# Substitutions in a minibinder against a PadR family regulator

The target is a bacterial DNA-binding transcriptional regulator of the PadR family.

Target sequence: MGTDLLRGHLEGLLLAVLVDAPGHGYALSQRLGERSGGTLSVPEGSLYPALQRLERADLVTSAWSVTDGRRRRVYRLSPAGRRAATRSAQEWQAFSAAVDRVIGGLA

Starting minibinder, 74 residues: SEEEREEAIDLRDQAYDMVYAYKFFVEKGGKPGDFKNKYPPEIVEQFKSVLRDAKKHADEEFKFMLEELLKNLN

Predicted structure:
């Protein structure tokens, strides 16, 4: 049930954390966890396939980089990815507001 | 130790980067054995070293992925 709620949203969340800065895959997962207050945790088996789908869709690009003697695959937003991140956030805000109007009367 | 745990996590992260770079290369039509040809030999040896060390702590699924890549770096 919880994994179903994350399904279809992971890519949008990854785009959102990439808006702040590029990052390698595991660092992006940690950034998502931190920004969600520890609420969201991305399984390793879901993380890298999602990044691969984003790259196939030309929403991110990646390149090797060396940091502290360690070779990392760094992902960053393409111009299309930056637009997709903005659109995704706007669509979520509108959807969230609509949901709140329907169920907010139960309080 | 905490230092040993941090090293293992770092090696695992590097290994994931290498495995998925390889998978993307093959998915785009690259031949598995050609992946190593994208890099100087000393970089290929660095990849091998990282992958072998990461394998020591990998679960069975990840270990399988690491072994497949190692096979195609030789």
């Amino acid at each position: 049930m919880g994994t179903d709620l994350l399904r279809g949203h992971l890519e949008g969340l990854l785009l959102a954390v990439l808006v702040d800065a590029p990052g390698h895959g595991y660092a992006l997962s940690q950034r998502l966890g931190e920004r969600s207050g520890g609420t969201l945790s991305v399984p390793e088996g879901s993380l890298y396939p999602a990044l691969q789908r984003l790259e196939r869709a030309d929403l991110v690009t990646s390149a090797w980089s060396v940091t502290d003697g360690r070779r990392r695959r760094v992902y960053r937003l393409s111009p299309a990815g930056r637009r997709a991140a903005t659109r995704s956030a706007q669509e979520w805000q509108a959807f969230s507001a609509a949901v709140d109007r329907v169920i907010g009367g139960l309080a | 130790s905490e230092e040993e745990r941090e090293e293992a996590i770092d090696l695992r992260d590097q290994a994931y980067d290498m495995v998925y770079a390889y998978k993307f290369f093959v998915e785009k039509g690259g031949k598995p054995g050609d992946f190593k040809n994208k890099y100087p030999p000393e970089i290929v040896e660095q990849f091998k070293s990282v992958l072998r060390d990461a394998k020591k702590h990998a679960d069975e699924e990840f270990k399988f992925m690491l072994e497949e890549l190692l096979k195609n770096l030789n």

The site on the target spans helices bearing Tyr26, Glu44, Tyr48 and Gln52, and strands bearing Trp64 and a run of arginines, Arg70 to Arg73. All structures and binding effects here are computed, not measured. Each design alters the binder and is compared with the parent, the best design so far.

## Design 1: Phe24Tyr

Problem: Is Phe24Tyr predicted to harm or help the complex?

Solution: It is harmful, and the start remains the parent. The substitution adds a hydroxyl in binder helix 1, but neither version can be placed reliably on the target, so contacts offer no explanation.

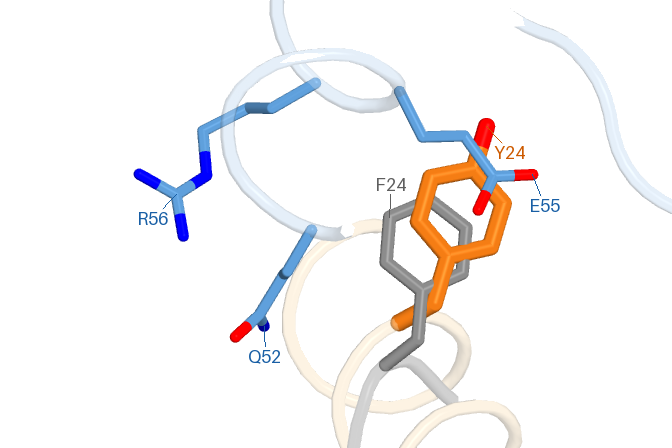
Phe24Tyr, with the old side chain gray, the new one orange, and target Gln52, Glu55 and Arg56 blue. Here and below, any dashes link polar atoms that lie close in one sampled model; the description keeps to bonds found in a majority of the models.

## Design 2: Arg12Asn and Gln46Glu

Problem: Classify this pair's effect on predicted affinity: enhancing, neutral or detrimental?

Solution: Strongly enhancing; this becomes the parent. The binder now adopts a well-defined position. Its Asn12, in helix 1, hydrogen-bonds to target Glu44, and its Glu46, in helix 3, forms a salt bridge with target Arg71. This comparison alone cannot divide the credit.

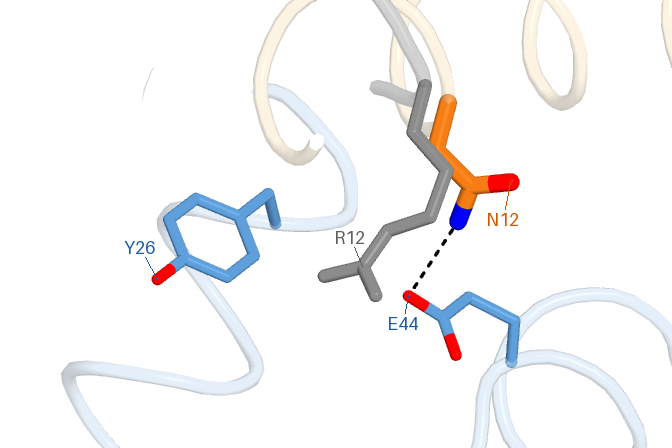
Arg12Asn with target Tyr26 and Glu44.

## Design 3: Asn12Arg

Problem: Tell me if Asn12Arg compromises predicted binding.

Solution: No, it is about the same, and the parent keeps Asn12. Arginine replaces the hydrogen bond to target Glu44 with a salt bridge. Since this design differs from the start only by Gln46Glu, that substitution appears to account for the previous gain.

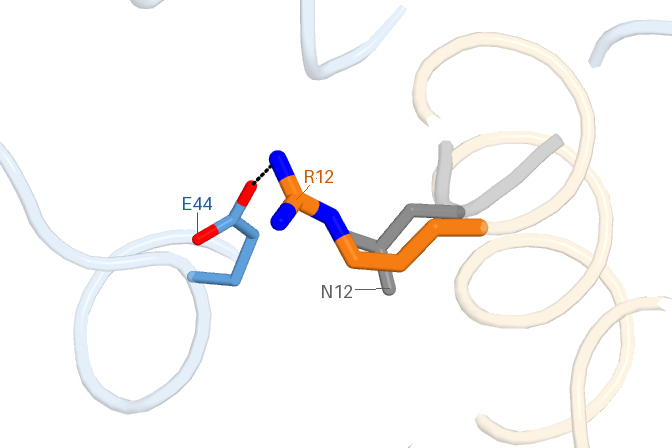
Asn12Arg with target Glu44.

## Design 4: Tyr16Ile

Problem: Is Tyr16Ile harmful or helpful to the modelled complex?

Solution: Harmful. In helix 1, Tyr16 lies against target Glu44 and Tyr48, whereas isoleucine reaches only Tyr48. Hydrogen bonds to target Glu44 and Gln52 also disappear, though binder Phe24 gains contacts. The broad ring probably spans this surface better.

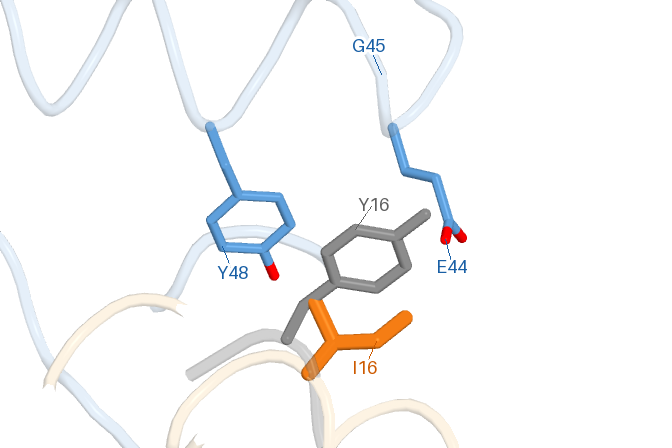
Tyr16Ile with target Glu44, Gly45 and Tyr48.

## Design 5: Gln14Asp

Problem: Is Gln14Asp enhancing, neutral or detrimental for computed affinity?

Solution: Severely detrimental. From helix 1, Gln14 rests against target Arg70 and Arg72 and hydrogen-bonds to Arg70 and the Arg71 backbone. With aspartate, no reliable complex emerges. Its charge might seem to suit arginines, but it is shorter and lacks the amide's hydrogen-bond donor.

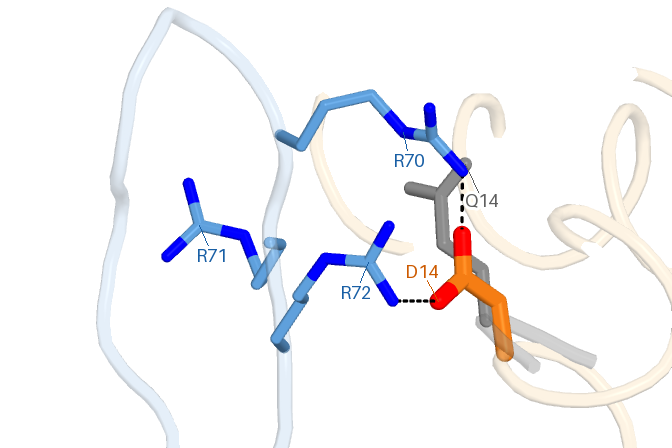
Gln14Asp with target Arg70, Arg71 and Arg72.

## Design 6: Gln14Met

Problem: Tell me if Gln14Met is expected to compromise binding.

Solution: Yes, badly, and the binder's placement becomes uncertain. Methionine has roughly glutamine's reach but cannot reproduce its hydrogen bonds. Together with aspartate, it suggests that this position needs both length and an amide.

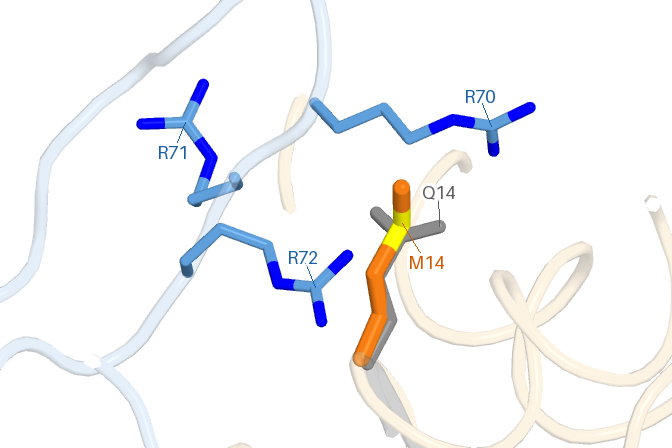
Gln14Met overlaid on the parent's pose, with target Arg70, Arg71 and Arg72.

## Design 7: Asp10Asn

Problem: Does Asp10Asn harm or help the predicted complex?

Solution: It helps greatly and joins the parent. In helix 1, Asp10 forms salt bridges with target Arg70 and Arg72. Asparagine still touches Arg70 and hydrogen-bonds to Arg72, while binder Asn12 loses its bond to target Glu44. These contacts do not explain the gain, a reminder that opposite charges need not make the best pairing.

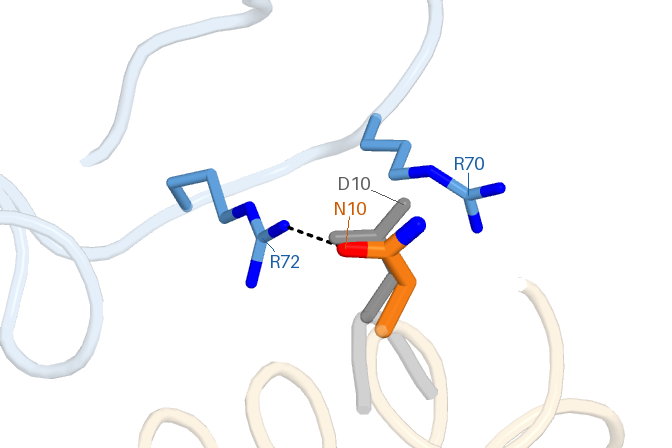
Asp10Asn with target Arg70 and Arg72.

## Design 8: Met18Ile and Ala21Pro

Problem: Classify the pair's predicted effect on affinity.

Solution: Detrimental. In helix 1, position 18 keeps touching target Trp64, while position 21 shifts from Trp64 to target Arg73. Binder Gln14 loses its bond to the target backbone. Proline may distort the helix, but its effect is not isolated.

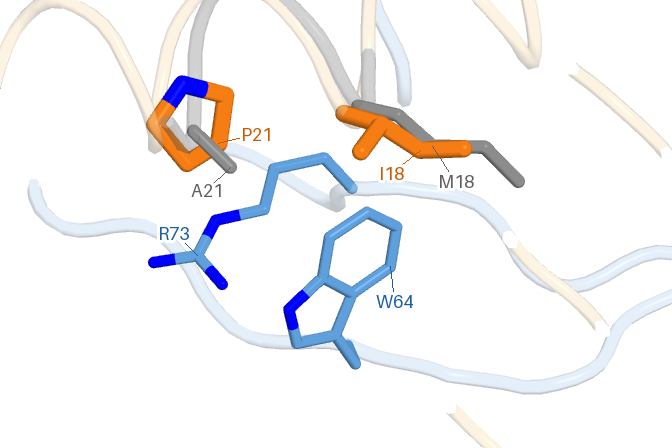
Met18Ile and Ala21Pro with target Trp64 and Arg73.

## Design 9: Glu46Tyr

Problem: Does Glu46Tyr compromise modelled binding?

Solution: Yes, severely. Tyrosine leans on target Arg71 but cannot form glutamate's salt bridge. As neutral glutamine also does poorly here, negative charge probably matters.

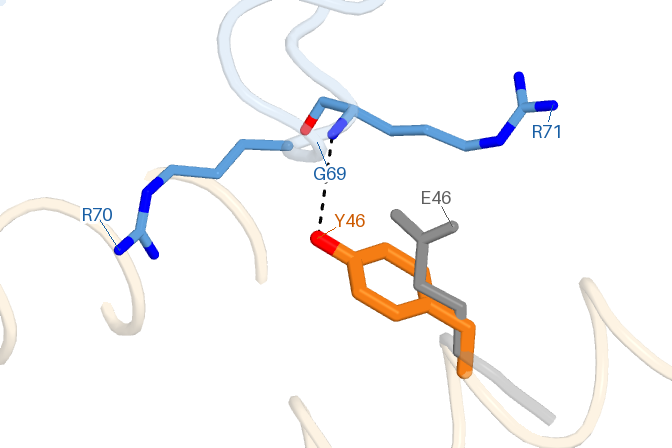
Glu46Tyr with target Gly69, Arg70 and Arg71.

## Design 10: Phe47Glu

Problem: Is Phe47Glu harmful or helpful to the computed complex?

Solution: Very harmful. Phe47, in helix 3, nestles against target Trp64 and Arg71; with glutamate, the binder has no dependable position. A carboxylate presumably cannot replace the ring's nonpolar surface, even beside an arginine.

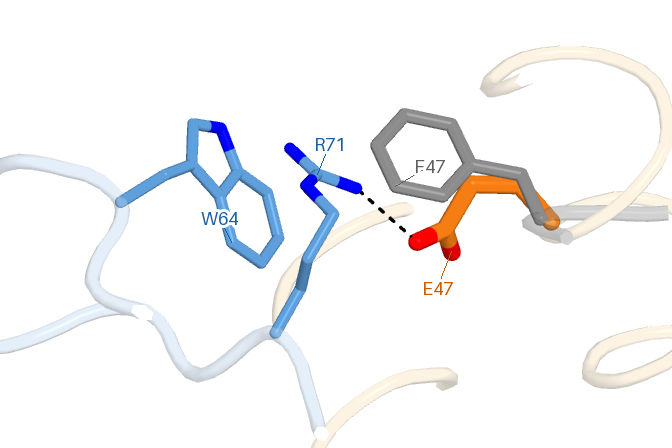
Phe47Glu with target Trp64 and Arg71.

## Design 11: Ile9Val and Glu46Asp

Problem: Is this pair enhancing, neutral or detrimental for predicted affinity?

Solution: Strongly detrimental. Each side chain loses a carbon yet keeps its partner: Val9, in helix 1, touches target Tyr26, and Asp46 bridges to target Arg71. Elsewhere, hydrogen bonds appear and binder Gln14 leaves target Arg72. The contacts do not explain so large a drop, and neither substitution can be singled out.

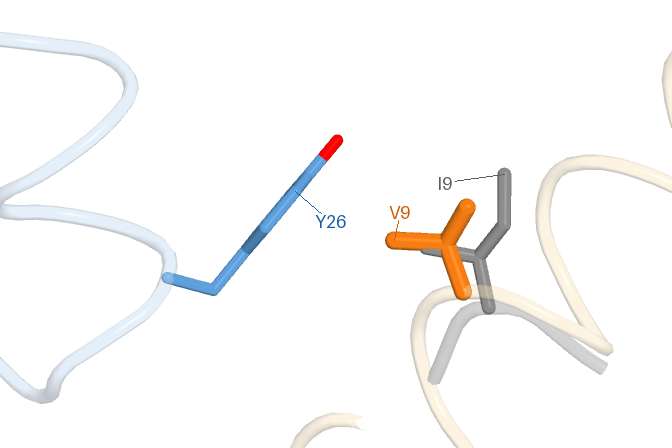
Ile9Val with target Tyr26.

## Design 12: Tyr20Leu and Ala21Met

Problem: Tell me if these substitutions compromise predicted binding.

Solution: Yes, greatly. In the parent's helix 1, Tyr20 covers target Tyr48 and Pro49, and Ala21 sits against target Trp64. The variant cannot be placed with confidence. Losing the ring, crowding the tryptophan, or both could be responsible.

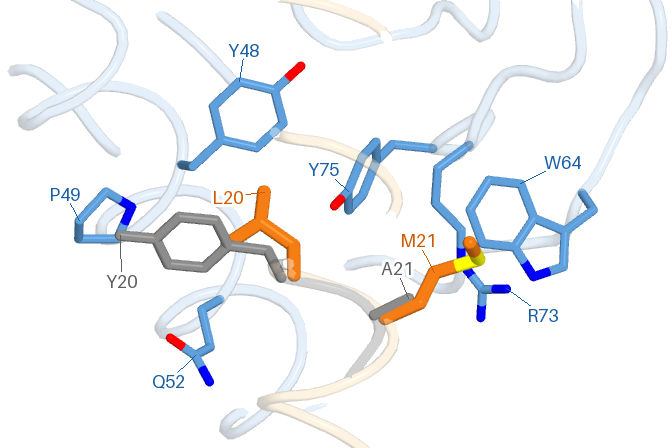
Tyr20Leu and Ala21Met overlaid on the parent's pose, with target residues including Tyr48, Pro49 and Trp64.

## Design 13: Met18Ile and Tyr39Leu

Problem: Is this pair expected to harm or help the complex?

Solution: It is harmful. Tyr39, in a binder loop, touches and hydrogen-bonds to target Trp64, while leucine makes no lasting contact. Ile18 still meets Trp64. Binder Gln14 loses its backbone partner in both designs containing Met18Ile, so the missing tyrosine may not be the only cause.

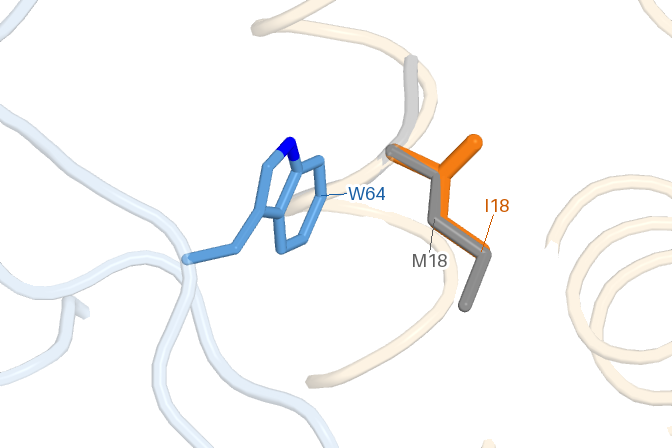
Met18Ile with target Trp64.

## Design 14: Glu7Tyr and Ile43Asp

Problem: Classify their joint effect on computed affinity.

Solution: Highly detrimental. In helix 1, Tyr7 only grazes target Arg70, where glutamate forms a salt bridge. In helix 3, Asp43 trades nonpolar contact with target Arg71 for a salt bridge, and binder Phe47 parts from target Trp64. The new charge pair apparently cannot offset the combined losses.

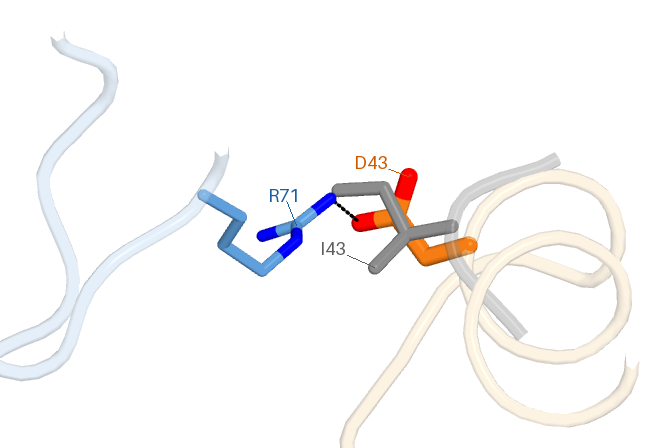
Ile43Asp with target Arg71.

## Design 15: Glu46Trp

Problem: Tell me if Glu46Trp compromises modelled binding.

Solution: Yes, severely. Tryptophan reaches target Trp64 and Arg71 but gives up the salt bridge, and binder Gln14 loses target Arg70, although hydrogen bonds form elsewhere. As with tyrosine, aromatic surface seems a poor exchange for charge here.

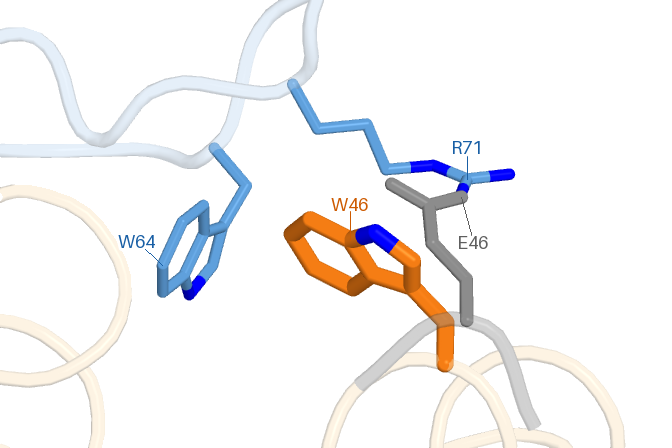
Glu46Trp with target Trp64 and Arg71.

## Design 16: Asp13Phe

Problem: Is Asp13Phe harmful or helpful to the predicted complex?

Solution: Helpful, and it is carried forward. In helix 1, Asp13 touches target Tyr26 but sits near the like charge of target Glu44. Phenylalanine fits against target Gly25, Tyr26, Ser29, Glu44 and Tyr48, and its backbone hydrogen-bonds to Tyr48. Binder Glu6, Asn10 and Asn12 also gain contacts. Relieved repulsion and fuller packing probably both contribute.

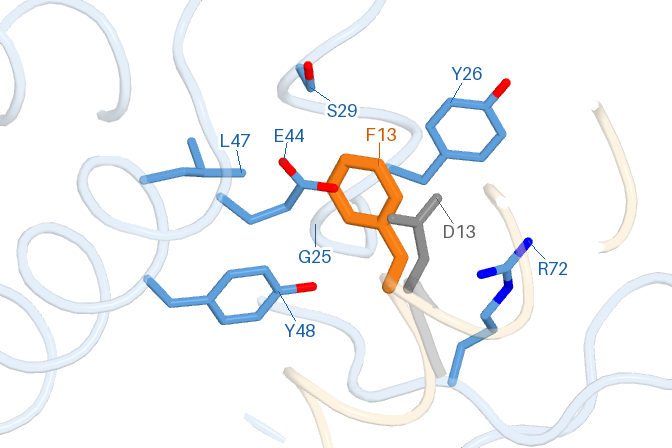
Asp13Phe with target residues including Gly25, Tyr26, Ser29, Glu44 and Tyr48.

## What the predictions favor

Design 16 is the best overall and ranks far above the start. It carries Asp10Asn, Arg12Asn, Asp13Phe and Gln46Glu.

Final sequence: SEEEREEAINLNFQAYDMVYAYKFFVEKGGKPGDFKNKYPPEIVEEFKSVLRDAKKHADEEFKFMLEELLKNLN

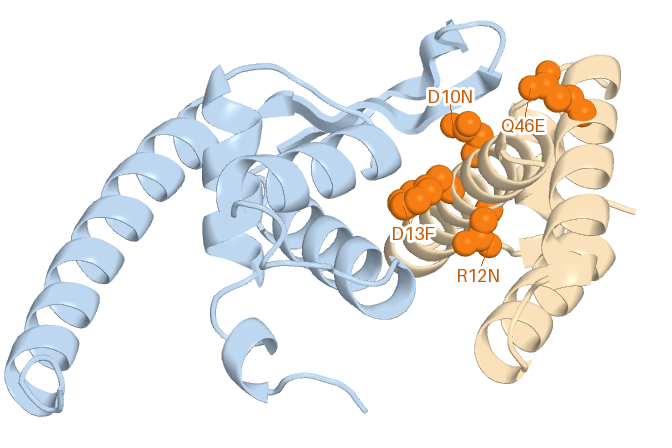
The final complex, with the target pale blue, the binder pale orange, and side chains that differ from the start as orange spheres.

Against the target's helices, the predictions favor aromatic binder residues: Phe13, Tyr16 and probably Tyr20, all gathered around target Tyr48. Beside target Trp64 they favor binder Phe47. Binder Met18, Ala21 and Tyr39 complete that patch, though they are varied only in pairs.

Along the target's arginines, the preferred chemistry depends on position. The binder does best with neutral amides, Asn10 and Gln14, facing target Arg70 and Arg72, and with a charged Glu46 facing target Arg71. Binder position 12 accepts either asparagine or arginine.

The predictions argue against acids at binder positions 10, 13, 14 and 47, methionine at 14, isoleucine at 16 and aromatic rings at 46. Even on this arginine-rich surface, an added negative charge is not expected to make up for a lost ring or a well-placed amide.